Client: The target is large ribosomal subunit protein uL10 from Acidothermus cellulolyticus.

Target sequence: MPRPEKVQLVAELTDRFASSTAAVLTEYRGLSVAQLNELRRALNGDAEYTVVKNTLSKLAVRNAGLTELEPLLQGPSAVAFVRGDPVKAAKSLRDFARANNALVIKGGILEGKLLSAAEVAALADLESREVLLAKVAGAANAVLARAAGLFQAPLAQVARLAEALRAKQAES

Starting minibinder: SDEALEEYLKEEQEVLEEMLKEIPHDDVVARLRKYFKEVVEEFEAMPPDLPTAIKARRLKAALERFVRQINEIKEELKEALAQ

Structure prediction before any mutation:
């Protein structure tokens, strides 16, 4: 039987992976405890940064249906579990990695889609996810609003003309 | 979202069918149904990874083409009335 401590840790990691809309996988070798605490402060509620054991994390991602993350779980791994804005979390991680070469971003996942390290870095350059989604939805709604009722007036004219033609033909 | 576009198109199809009931001309009704079905097929053929805003623009262009087809039928009926 697995030890109860390991069973609880896997269950907690599984829940974190399953309940997070995004997660960023990093290698933290060479970071001091002070630097890790600085990183946690920089993330400031946008993500929870957790050092993980790869064997337990591989089980957790499998349990959460995120098996594409398993290859990234090599070496000294830590995970930023996004709680807030994934763009803000990605910015904080990228900025910290620029200032602290020991932090390596390996990749991540966003709403079930695997992201490469380059894609995580590109996420940092986007506006917030909520603002981006609102802009896309607003643009589509604006286009549809301008299209609404486009064919009603000309179709009503066709109906009038068809009735007039029917009435004319009935008189003959 | 794509779901919003699908709902919009379904609502427009329902409006079309209500208005077609007012057209006492079976050939015109059949043509209009066919033209609008082509709009639906163009939307359904769009790549699934195309951004929703681009899908919306293409759908609007297809609807504008449908309006031009309605106007062509309108001119045909005007010509028939003049004879």
């Amino acid at each position: 039987m697995p030890r109860p401590e390991k069973v609880q840790l896997v269950a907690e990691l599984t829940d974190r992976f399953a309940s997070s809309t995004a997660a960023v996988l990093t290698e933290y070798r060479g970071l001091s405890v002070a630097q890790l605490n600085e990183l946690r402060r920089a993330l400031n509620g946008d993500a929870e940064y957790t050092v993980v054991k790869n064997t337990l994390s591989k089980l957790a991602v499998r349990n959460a249906g995120l098996t594409e993350l398993e290859p990234l779980l090599q070496g000294p791994s830590a995970v930023a579990f996004v709680r807030g804005d994934p763009v803000k979390a990605a910015k904080s991680l990228r900025d910290f990695a620029r200032a602290n070469n020991a932090l390596v971003i390996k990749g991540g996942i966003l709403e079930g889609k695997l992201l490469s390290a380059a894609e995580v870095a590109a996420l940092a350059d986007l506006e917030s996810r909520e603002v981006l989604l609102a802009k896309v939805a607003g643009a589509a709604n604006a286009v549809l609003a301008r299209a609404a009722g486009l064919f009603q007036a000309p179709l009503a004219q066709v109906a009038r003309l068809a009735e007039a033609l029917r009435a004319k033909q009935a008189e003959s | 979202s794509d779901e919003a576009l699908e709902e919009y198109l379904k609502e427009e199809q329902e409006v079309l069918e209500e208005m077609l009931k007012e057209i006492p001309h079976d050939d015109v009704v059949a043509r209009l149904r066919k033209y609008f079905k082509e709009v639906v097929e163009e939307f359904e053929a769009m790549p699934p990874d195309l951004p929703t805003a681009i899908k919306a623009r293409r759908l609007k262009a297809a609807l504008e083409r449908f309006v031009r087809q309605i106007n062509e039928i309108k001119e045909e009926l005007k010509e028939a009335l003049a004879q």

Consultant: All structures and binding effects here are computed estimates, and none has been checked by experiment.

Client: With the starting binder as the reference, what does changing its glutamine 83 to glutamate do?

Consultant: It is predicted to be harmless, but no help. This puts a negative side chain at the binder's C-terminal tip. Neither version has a reliable placement on the target, so there are no contacts to compare, and the reference stays.

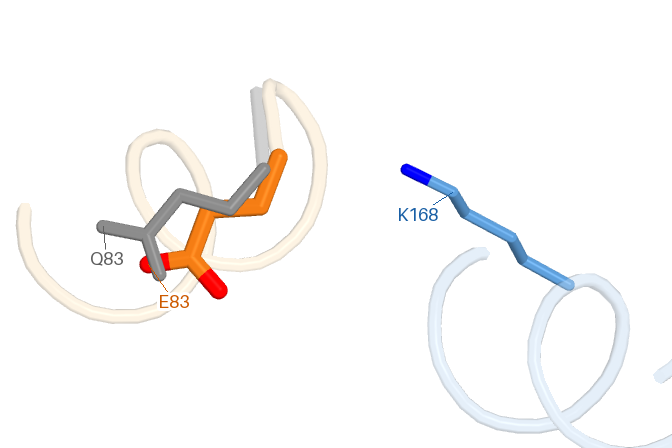
Glutamine 83 to glutamate near target Lys168, with the designs superimposed, the old side chain gray, the new one orange and target residues blue. Dashes in these pictures mark polar contacts in a single prediction; only those that persist from model to model count as bonds in the text.

Client: What about alanine 56 to asparagine with isoleucine 70 to phenylalanine?

Consultant: That mutant is disfavored by the calculation and set aside. Both positions lie in the binder's third helix, where one becomes polar and the other gains a bulky ring. The binding mode remains uncertain, so contacts cannot say which is responsible.

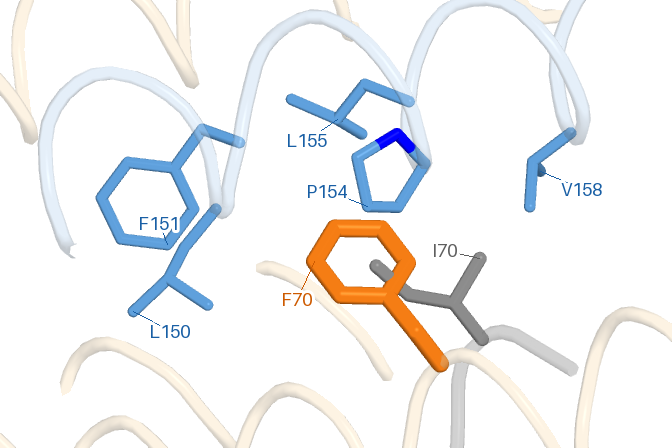
Isoleucine 70 to phenylalanine, with target Leu150, Phe151, Pro154, Leu155 and Val158.

Client: And alanine 56 to asparagine alone?

Consultant: It is computed to be neutral and is not kept. There is still no dependable interface, but the comparison suggests that the previous penalty came from Phe70, by itself or in combination with Asn56.

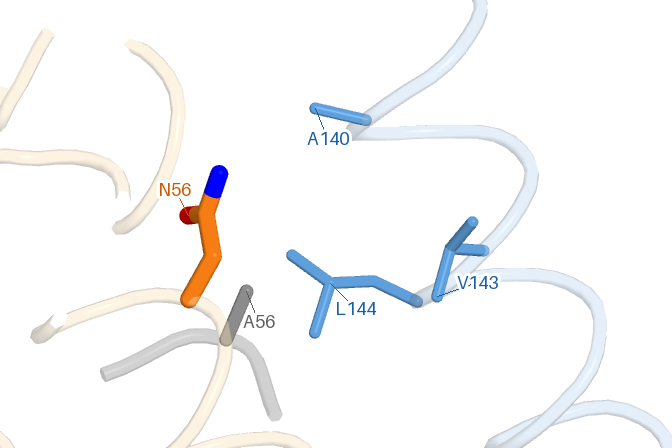
Alanine 56 to asparagine, with target Ala140, Val143 and Leu144.

Client: How does alanine 82 to serine fare?

Consultant: No real difference is expected. It adds a hydroxyl in the binder's tail, and the complex is as poorly defined as before. The reference is unchanged.

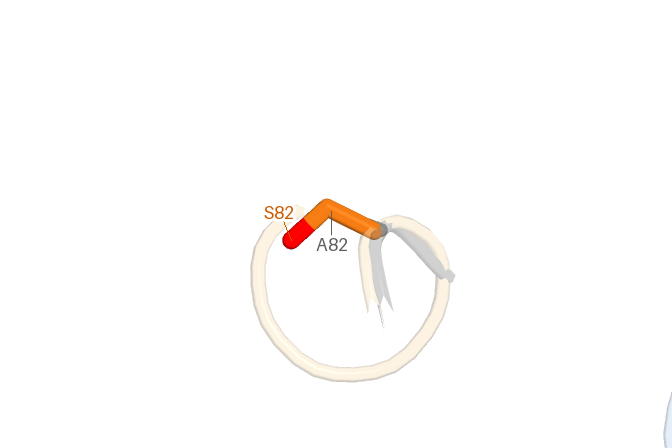
Alanine 82 to serine in superimposed designs, with no target residue close enough to draw.

Client: Suppose leucine 77 goes to lysine.

Consultant: That is expected to hurt, and Leu77 stays. A hydrophobic side chain late in the third helix becomes charged. This could cost packing within the binder or against the target, but neither version docks convincingly enough to tell.

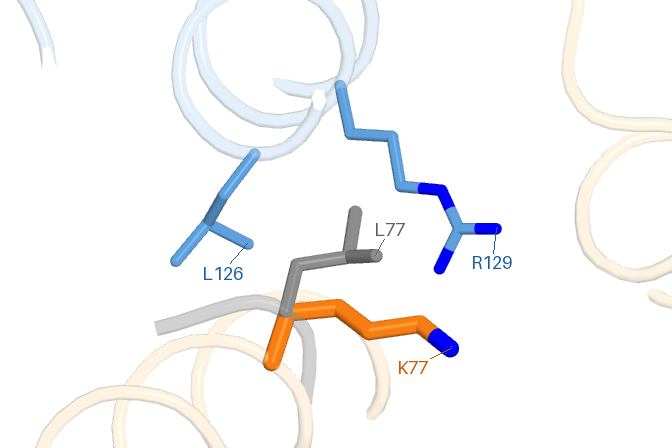
Leucine 77 to lysine in superimposed designs, with target Leu126 and Arg129.

Client: What if glutamate 22 to lysine accompanies leucine 77 to lysine?

Consultant: The pair is predicted to be harmful and is dropped. Reversing a charge at the end of the binder's first helix does not make up for Lys77, and no trustworthy contacts emerge to explain more.

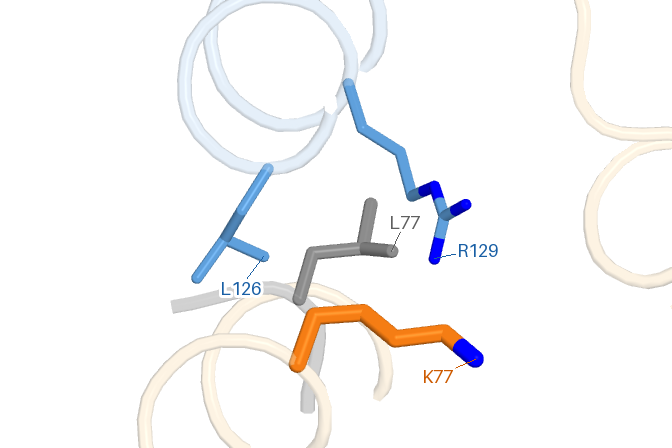
Leucine 77 to lysine in the double mutant, superimposed on the reference, with target Leu126 and Arg129.

Client: What happens with tyrosine 8 to phenylalanine and alanine 53 to leucine?

Consultant: This mutant is predicted to bind far more tightly, and it becomes the reference. A well-defined interface now appears. Phe8, in the binder's first helix, rests against target Leu144, Ala147 and Ala148. Leu53, in the third helix, meets target Ala139 and Ala140, along with Glu111, Gly112 and Lys113.

Removing a hydroxyl plausibly suits the nonpolar patch under Phe8, while leucine can reach surface that alanine could not. Since the changes arrive together, neither gets sole credit.

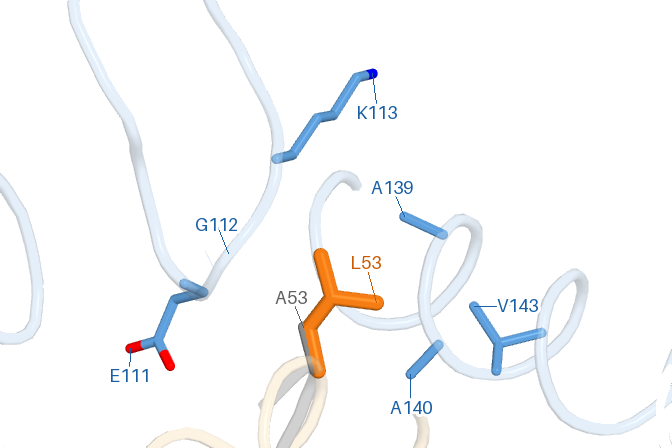
Alanine 53 to leucine in superimposed designs, with target Glu111, Gly112, Lys113, Ala139, Ala140 and Val143.

Client: On that reference, what does isoleucine 70 to valine do?

Consultant: It is predicted to be harmless, without a gain, so Ile70 remains. The isoleucine lies against target Phe151, Pro154 and Leu155. Valine, one carbon shorter, gives up Phe151 but keeps the proline and leucine, which is apparently enough.

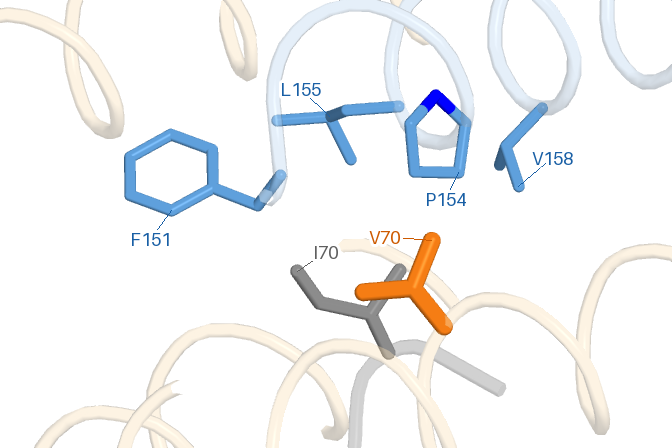
Isoleucine 70 to valine, with target Phe151, Pro154, Leu155 and Val158.

Client: How about leucine 50 to tyrosine with arginine 58 to glutamine?

Consultant: Together they are computed to be strongly unfavorable, and neither is kept. Leu50, in the loop before the binder's third helix, only grazes target Ala18, and Arg58, within that helix, only grazes target Ala64. Yet the mutant no longer has a reliable placement. Such light contacts do not explain so large a loss.

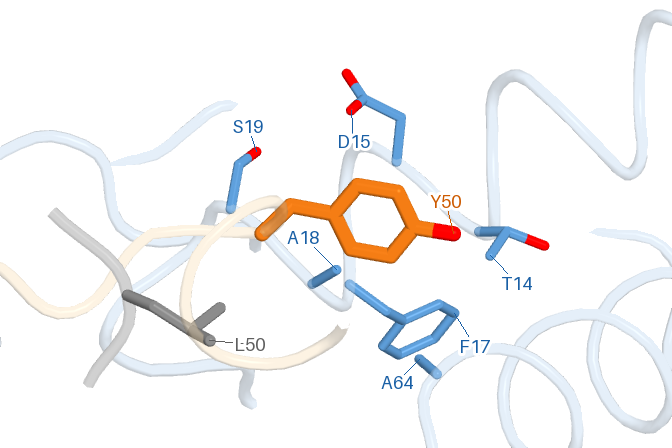
Leucine 50 to tyrosine, overlaid on the reference, with target Thr14, Asp15, Phe17, Ala18, Ser19 and Ala64.

Client: And glutamate 12 to leucine with isoleucine 73 to alanine?

Consultant: Much weaker binding is predicted, so the reference stands. Glu12, in the binder's first helix, hydrogen-bonds to the backbone of target Gly149 and leans on target Phe151. Ile73, in the third helix, covers target Val158. After the changes, the binding mode becomes uncertain. A leucine side chain cannot make that hydrogen bond, and alanine offers little nonpolar surface, so either loss or both could be responsible.

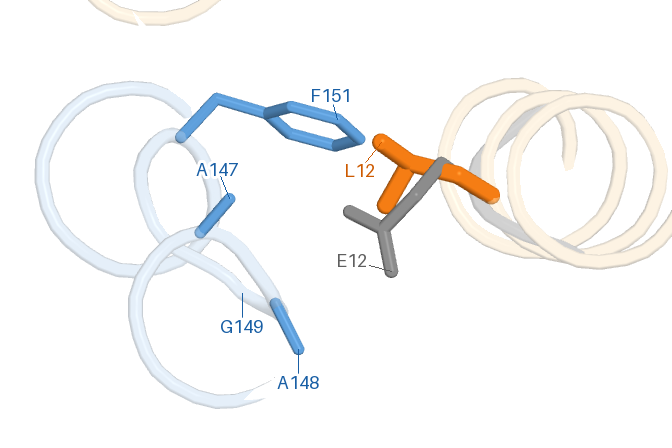
Glutamate 12 to leucine, overlaid on the reference, with target Ala147, Ala148, Gly149 and Phe151.

Client: What does the calculation make of leucine 16 to phenylalanine?

Consultant: The change is favored, and this mutant is the new reference. Leu16, in the binder's first helix, contacts target Phe151. Phe16 keeps that contact and extends to target Leu155, while binder Ile54 picks up target Gly112 elsewhere. The broader ring probably covers this hydrophobic stretch more completely. As a lone change, it can take the credit.

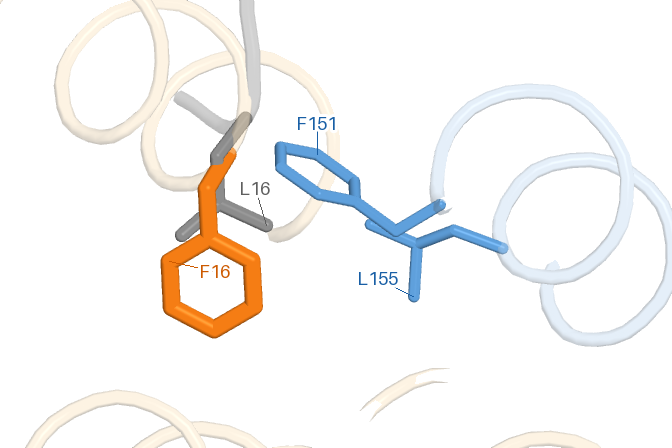
Leucine 16 to phenylalanine, with target Phe151 and Leu155.

Client: What about isoleucine 73 to valine with lysine 74 to alanine?

Consultant: The net effect is computed to be neutral, so neither is adopted from this mutant. Val73 still touches target Val158. Lys74, its neighbor in the third helix, hydrogen-bonds to target Gln157 and lies along that residue and Leu161, whereas Ala74 just brushes those residues and Val158.

Elsewhere, binder Arg57 gains a salt bridge to target Glu68, binder Leu32 loses target Leu155, and binder Ile54 loses target Gly112. The lysine's hydrogen bond seems dispensable, though these shifts could mask a cost.

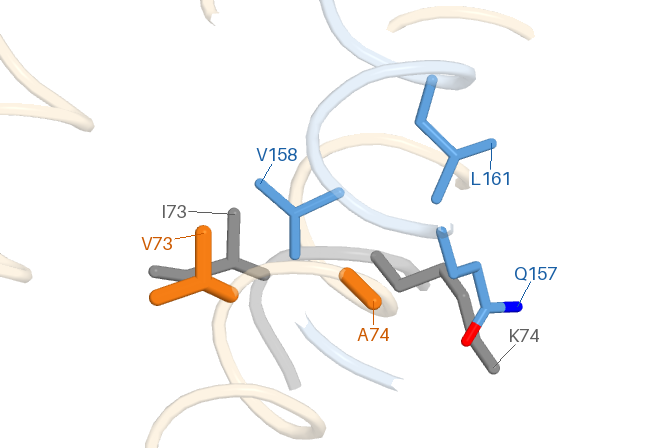
Isoleucine 73 to valine and lysine 74 to alanine, with target Gln157, Val158 and Leu161.

Client: How does proline 24 to methionine with lysine 60 to alanine come out?

Consultant: It is expected neither to help nor to hurt, and the reference is retained. Pro24, in the loop after the binder's first helix, sits against target Ala162, Glu163 and Arg166, while methionine keeps only Arg166. Lys60, in the third helix, stretches across target Val143, Arg146 and Ala147, while alanine merely skims Val143 and Ala147. Binder Ala56 gains target Ala140. The lost contacts may contribute little, or the rearrangement may offset them.

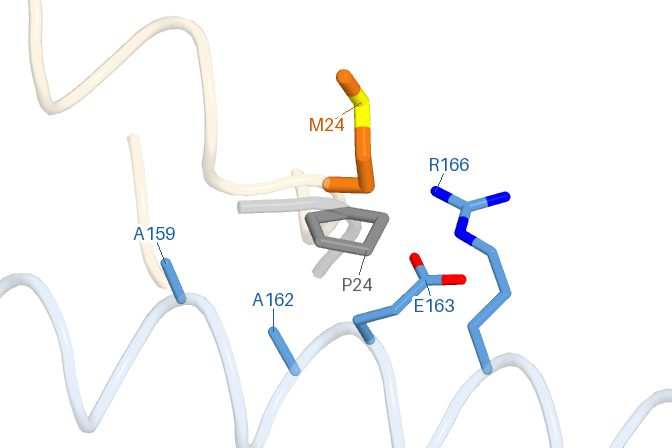
Proline 24 to methionine, with target Ala159, Ala162, Glu163 and Arg166.

Client: Suppose leucine 5 to valine is paired with lysine 74 to alanine.

Consultant: That combination is predicted to be helpful, and both changes enter the reference. Near the start of the binder's first helix, Val5 contacts target Leu144 just as leucine does. Ala74 again gives up the hydrogen bond to target Gln157 and only brushes Gln157, Val158 and Leu161.

Binder Leu63 now reaches target Phe151, while binder Pro51, Leu53 and Ile54 lose target Glu111, Lys113 and Gly112, respectively. The smaller side chains may let the binder settle better on the hydrophobic helical surface. Ala74 gives no gain alongside Val73, but neither of the present changes appears alone, so the credit stays with the pair.

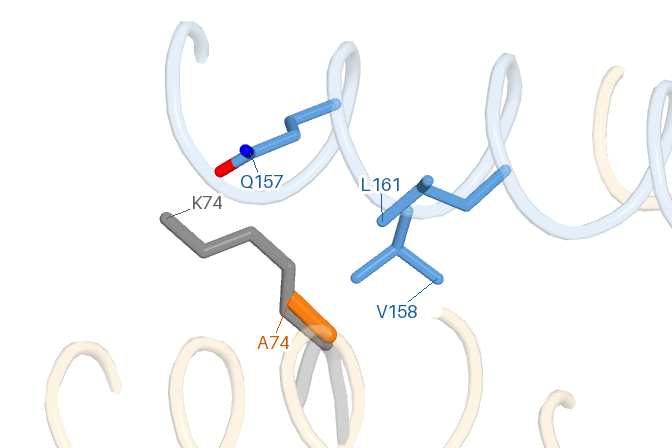
Lysine 74 to alanine, with target Gln157, Val158 and Leu161.

Client: What about phenylalanine 16 to tryptophan with isoleucine 70 to methionine?

Consultant: The calculation strongly disfavors this mutant, and it is discarded. Binder Phe16 and Ile70 both press against target Phe151 and Leu155, with Ile70 also on Pro154. With the replacements, no dependable interface remains. A larger ring and a longer, more flexible chain may crowd that shared patch, although their effects cannot be separated.

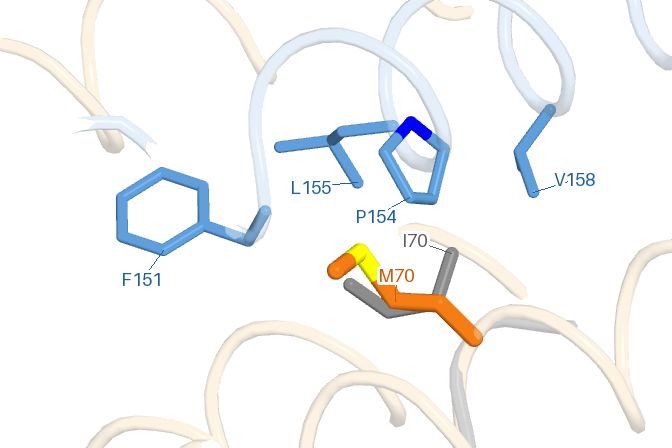
Isoleucine 70 to methionine, overlaid on the reference, with target Phe151, Pro154, Leu155 and Val158.

Client: And leucine 63 to glycine?

Consultant: It is predicted to bind more weakly, so Leu63 stays. From the middle of the third helix, the leucine contacts target Phe151, whereas glycine only comes near target Leu150. Binder Phe36 also loses Phe151, Val5 loses target Leu144, and Lys60 loses target Arg146.

New contacts from binder Val15, Pro51 and Leu53 to target Phe151, Glu111 and Lys113, respectively, do not compensate. Glycine probably leaves a gap beside Phe151 and may also loosen the helix.

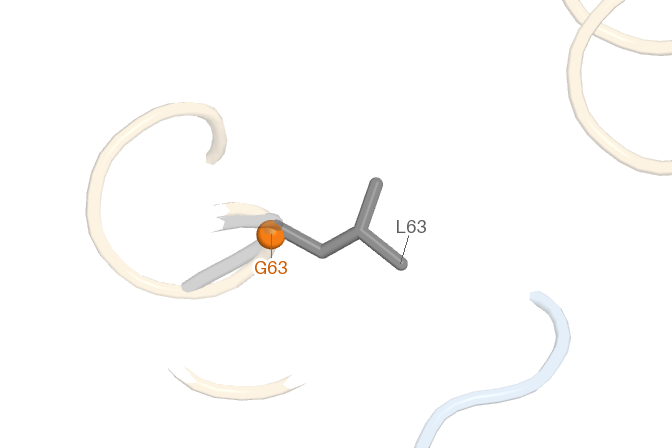
Leucine 63 to glycine in superimposed designs, with no target residue close enough to draw.

Client: Which design comes out best overall?

Consultant: The current reference, which carries leucine 5 to valine, tyrosine 8 to phenylalanine, leucine 16 to phenylalanine, alanine 53 to leucine and lysine 74 to alanine. It is predicted to bind far more tightly than the starting binder, with a confidently modelled interface.

Its sequence: SDEAVEEFLKEEQEVFEEMLKEIPHDDVVARLRKYFKEVVEEFEAMPPDLPTLIKARRLKAALERFVRQINEIAEELKEALAQ

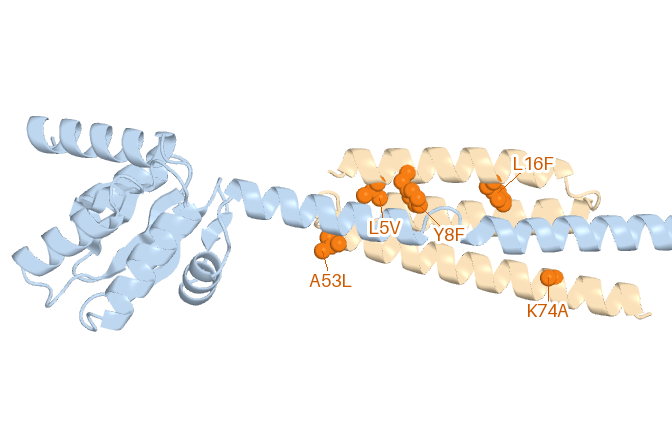
The whole final complex, with the target pale blue, the binder pale orange and side chains that differ from the start as orange spheres.

Client: What does this target want from a binder?

Consultant: The predictions favor a long hydrophobic face along the target's mostly helical stretch from Ala139 to Lys168. At its center, target Phe151 and Leu155 are enclosed by binder Phe16, Leu32, Phe36, Leu63, Phe66 and Ile70. Phenylalanine is preferred to leucine at 16, position 63 needs more than glycine, and 70 accepts isoleucine or valine. Beside them, binder Glu12 supplies a hydrogen bond to the backbone of target Gly149 that looks worth preserving.

At one end, the favored design covers the target's Ala139 to Ala148 with nonpolar Val5, Phe8 and Leu53. At the other, binder Ile73, Leu77 and Leu81 follow target Val158, Leu161 and Leu165, and position 74 can be small.

The calculations argue against glycine at 63 and lysine at 77. From paired changes, they also suggest caution with phenylalanine or methionine at 70, tryptophan at 16, leucine at 12, alanine at 73, and tyrosine at 50 with glutamine at 58. Overall, they favor nonpolar side chains sized to fit around target Phe151, without gaps or crowding.